# Designing a minibinder for PTS sugar transporter subunit IIA

The target is PTS sugar transporter subunit IIA from Anaerococcus.

Target sequence: MLSDILFLERMSKVDKVNDWETAIEIATKPLIDDESVKSEYVNDMISSINKYGPYIVIDDYIAIPHAISEENVNKQSMSLLSIKEPVDLLGNPVKLFIVLAPEDRDSHMQSLAELSELLMDEEKKDIFINGSLEEINELIKKGA

Starting binder: QPPGEKWTKESVMAYHQRLIDEAQAELDAAKSSSSAGSPEGKKTIAMLERYLRRLHRFKPRMLYLFEVMEAQQ

All structures and outcomes here are computed, with no experiment behind them.

## Near the target's acidic side chains

The first mutant is R54M, in binder helix 2. R54 forms salt bridges with target D59 and E122 and hydrogen bonds to the backbone of L119 and M120. The mutant ranks far lower than the starting design, which remains the baseline. No reliable complex is predicted, probably because methionine keeps much of arginine's length but offers neither its charge nor its hydrogen bond donors.

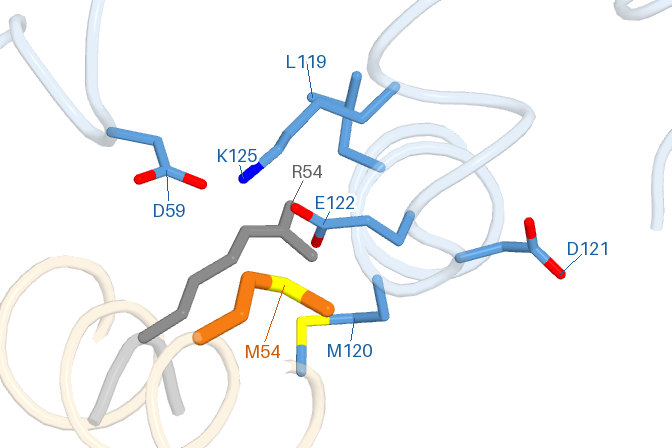
R54M near target D59, L119, M120 and E122, with the old side chain gray, the new one orange and target residues blue. Each close-up shows one of several predicted models, with close polar atoms joined by dashes; the text goes by what most predictions agree on, which may be fewer bonds.

K9W and Y15K are made together in helix 1, where K9 grazes target M109 and Y15 lies against E117. Predicted affinity is much lower, and the binder has no dependable placement. A lysine might seem a natural partner for E117, but its effect cannot be separated from that of the bulky tryptophan.

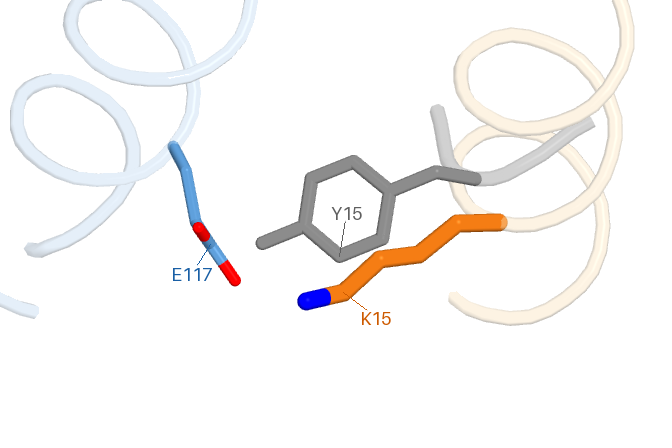
Y15K beside target E117, overlaid on the baseline pose.

## The later turns of binder helix 2

Q72L replaces a glutamine that hydrogen bonds to target S48 and rests on Y52 and I68. The change is predicted to weaken binding. Leucine contacts target I68 and P102 but cannot make the hydrogen bond, and binder Y64 and V68 both lose contact with target Y52. The glutamine may help hold this end of the helix in position.

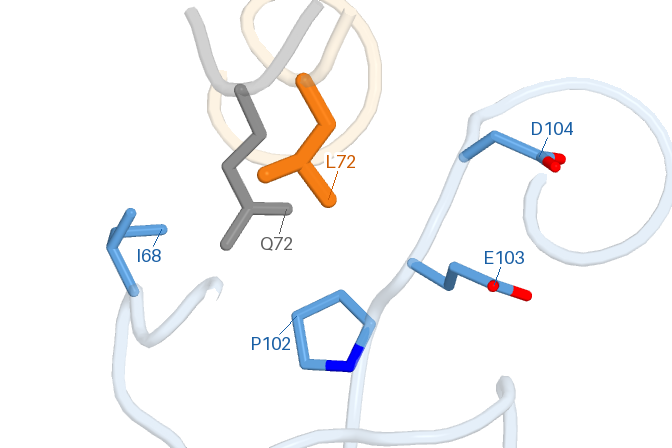
Q72L with target I68 and P102, the old binder overlaid on the new pose.

The next mutant combines F58P and R61W. F58 sits against target I58, D59, S116 and M120, while R61 leans on I58. The pair is predicted to be strongly deleterious and yields no trustworthy pose. Proline removes a broad aromatic surface and tends to break a helix, although the tryptophan could also contribute.

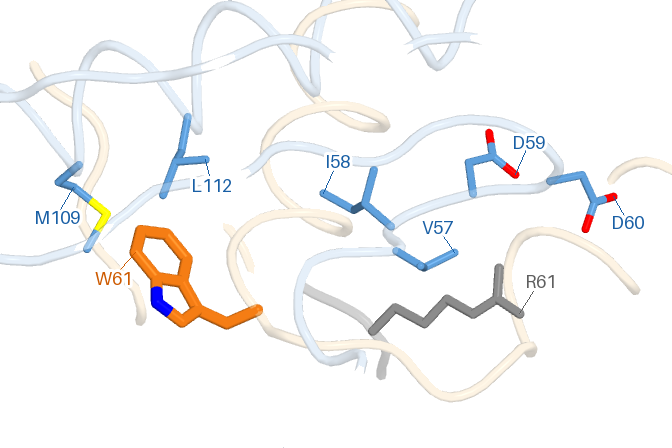
R61W near target I58, D59 and D60, overlaid on the baseline pose.

In L65R, the residue replaced is a leucine nestled against target H66 and L112. This mutant ranks far below the baseline, with no convincing docked structure. A likely reason is that a long, charged side chain fits poorly in a site suited to compact nonpolar packing.

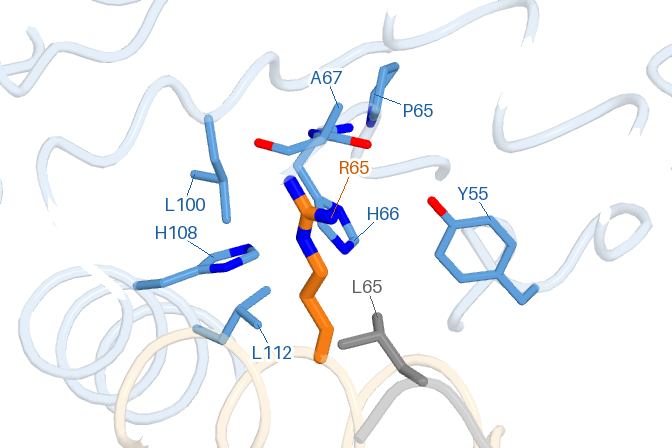
L65R near target Y55, H66 and L112, overlaid on the baseline pose.

## Around target M120

L19A shortens a helix 1 side chain that touches target M120. Predicted affinity is higher, and this mutant becomes the baseline. Alanine still reaches M120, binder Y15 now joins it there, F58 gains contact with target L119, and R61 forms a salt bridge with target D60. Removing bulk may let the neighboring side chains settle more closely.

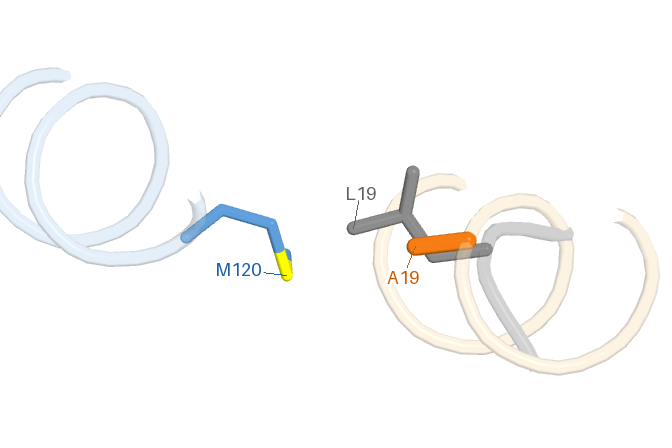
L19A beside target M120.

L55A makes the same truncation in helix 2, at another leucine resting on target M120. It ranks lower than the baseline. The alanine only brushes M120, and binder Y15, H16 and A19 lose their contacts with it, although Y51 and R54 move in. L55 probably helps shape the nonpolar cradle that holds the methionine.

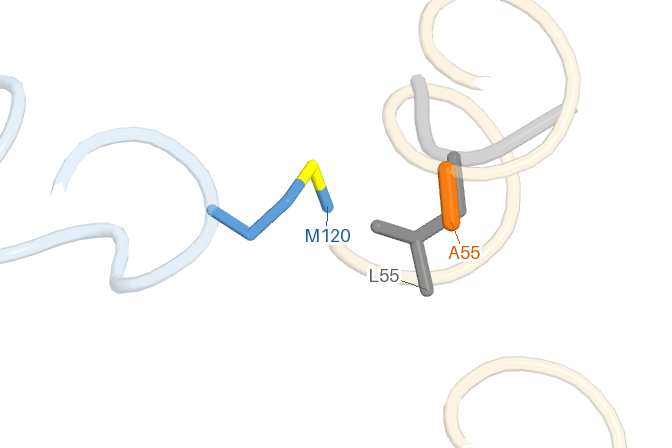
L55A beside target M120.

## The rim of the interface

K9H alters the helix 1 lysine that makes only glancing contact with target M109. The change is predicted to weaken binding greatly. Histidine does pack against M109, while binder K6, Y51 and F58 lose contacts with target Q110, M120 and L119, respectively. These scattered shifts do not readily explain so large an effect.

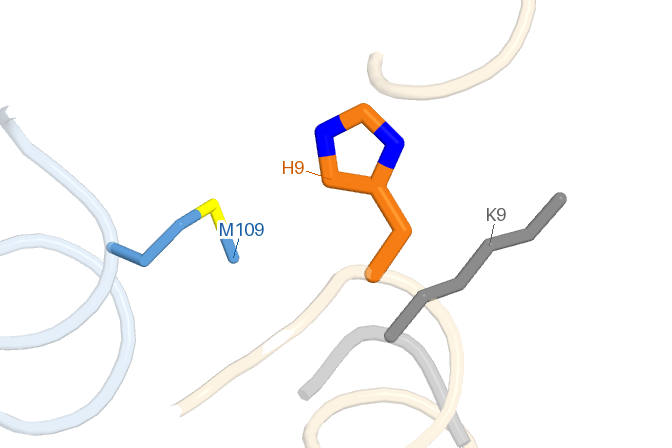
K9H beside target M109.

Near the end of helix 2, A71Q lengthens a residue that skims target Y52. This is predicted to be neutral, and the baseline keeps its alanine. Glutamine has just as little contact with Y52, suggesting that the extra atoms find room without finding a partner.

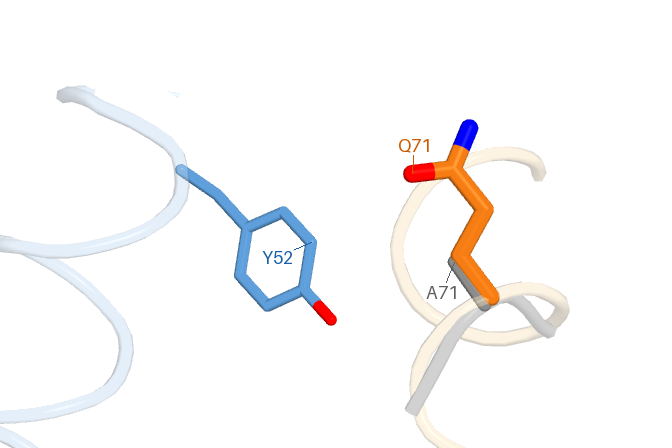
A71Q beside target Y52.

## The middle of binder helix 2

R54Y and M62F introduce aromatic rings together. R54 bridges target D59 and E122, and M62 lies against target I58 and S116. The mutant ranks much lower, and its position on the target is uncertain. Losing the arginine could be enough, given R54M, so the result says little about phenylalanine at 62.

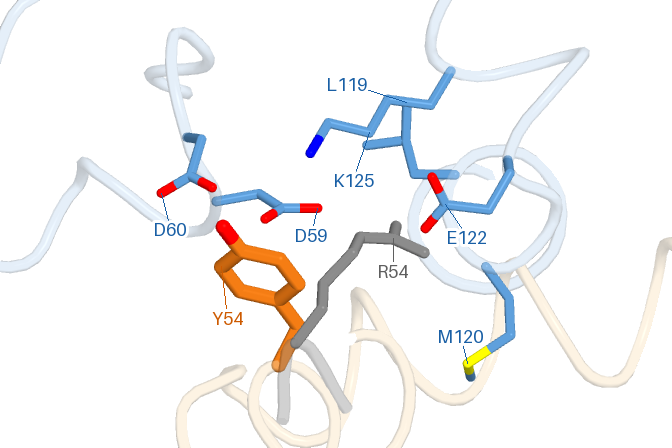
R54Y near target D59, M120 and E122, overlaid on the baseline pose.

W7D is paired with R61I. W7, in the loop before helix 1, covers target Q110 and A113 and makes a backbone hydrogen bond to Q110; R61 contacts target I58 and pairs with D60. Predicted affinity is far lower, with no credible pose. The mutant gives up both a large ring and a positive charge, and either loss might be responsible.

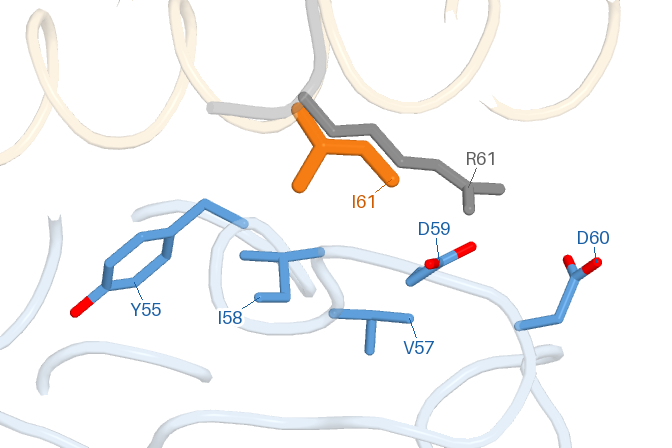
R61I near target I58, D59 and D60, overlaid on the baseline pose.

L65I exchanges the leucine on target H66 and L112 for its isomer. The change is predicted to be deleterious. Isoleucine contacts target Y55, I58 and I64 instead, and the salt bridge from binder R61 to target D60 disappears. Together with L65R, this suggests that the site selects for shape as well as nonpolar character, since isoleucine branches closer to the backbone.

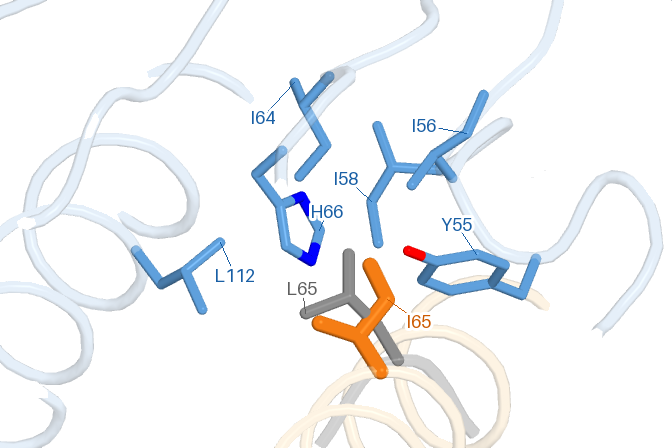
L65I among target Y55, I58, I64, H66 and L112.

R54Q puts a neutral, polar side chain in place of the arginine that links target D59, E122 and the L119 and M120 backbone. It ranks far lower. Glutamine hydrogen bonds to target E122 and K125, but the salt bridges and backbone bonds are gone. Even relieving the repulsion from K125 apparently cannot compensate. Every replacement tried here is consistent with a need for arginine's charge, reach and hydrogen bond donors in combination.

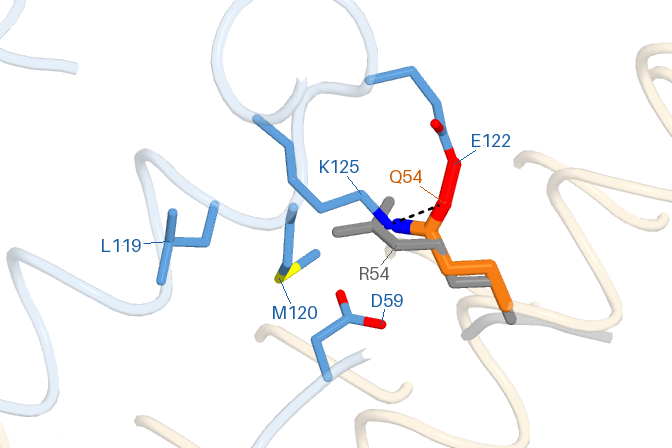
R54Q with target D59, L119, M120, E122 and K125.

## From target M109 to E122

Y15L and Y51H each replace a tyrosine. Y15 lies on target E117 and M120, while Y51 touches E122 and hydrogen bonds to the M120 backbone. Together they are predicted to strengthen binding, and both enter the baseline. L15 retains the tyrosine's partners, H51 hydrogen bonds to E122, and binder W7 gains target M109, though K6 loses its salt bridge to target D106. The smaller side chains may fit more snugly, but neither change is tested alone.

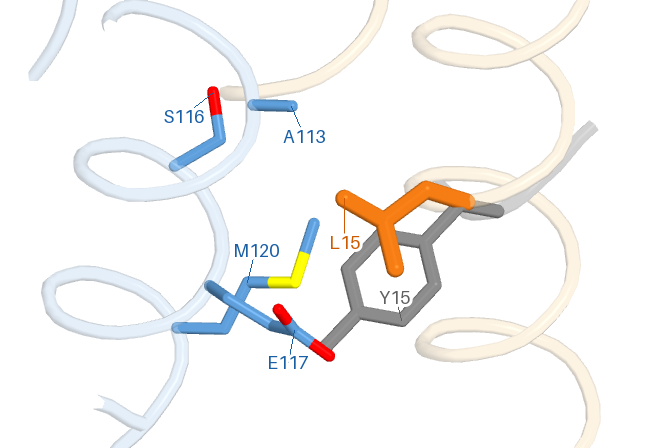
Y15L near target A113, S116, E117 and M120.

A19L restores the original leucine in place of the alanine touching target M120. Predicted affinity is essentially unchanged, so alanine stays. L19 contacts target E117 and M120, while binder L15 shifts from M120 to A113. The earlier advantage of alanine may have depended on context, with leucine at 19 easier to accommodate once the tyrosines are replaced.

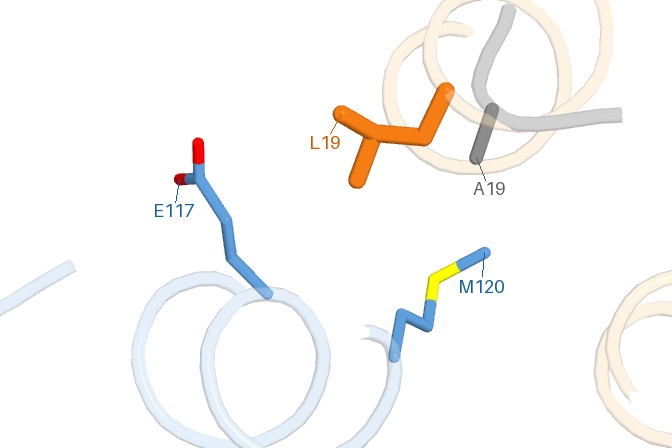
A19L beside target E117 and M120.

F66I changes a helix 2 phenylalanine that packs against target M109 and L112. The mutant ranks level with the baseline and is not adopted. Isoleucine reaches the same residues, so nonpolar bulk seems to matter more here than an aromatic ring.

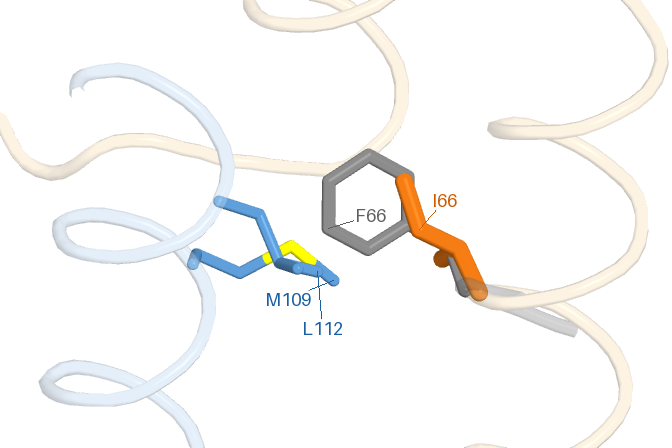
F66I beside target M109 and L112.

## The assembled interface

The best design carries Y15L, L19A and Y51H. It ranks far higher than the starting binder, and its interface is predicted with confidence.

Final binder: QPPGEKWTKESVMALHQRAIDEAQAELDAAKSSSSAGSPEGKKTIAMLERHLRRLHRFKPRMLYLFEVMEAQQ

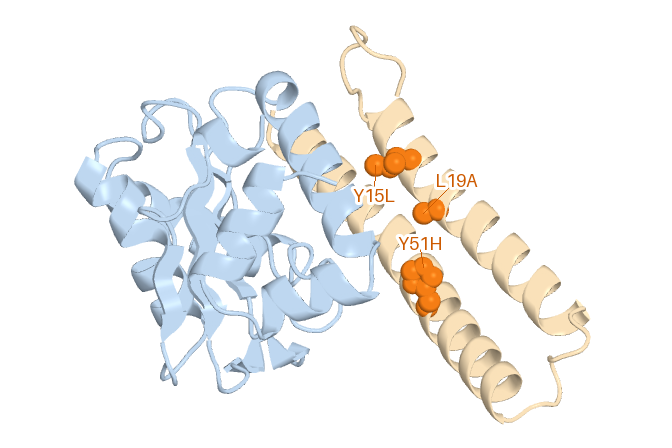
The whole final complex, with the target pale blue, the binder pale orange and side chains that differ from the start shown as orange spheres.

## What the target wants from a binder

The predictions favor arginine at binder position 54, where it joins target D59 and E122 to the backbone of L119 and M120. Binder R57 and R61 pair with target D60, and H51 hydrogen bonds to E122, although their separate contributions are not isolated.

Target M120 is best served by leucine at binder 55, with L15, H16 and A19 around it. Position 19 also accepts leucine in the final setting. Further along helix 2, the models prefer leucine at 65 against target H66, and glutamine at 72 for its hydrogen bond to target S48. Position 66 takes either phenylalanine or isoleucine, and position 71 tolerates alanine or glutamine. Binder W7 and F58 supply broad aromatic contacts that seem worth keeping, though each is replaced only alongside another change.

The predictions argue against neutralizing position 54, trimming 55 to alanine, putting arginine or isoleucine at 65, and making 72 nonpolar. They also favor keeping lysine at 9 over histidine, even though the lysine scarcely touches the target.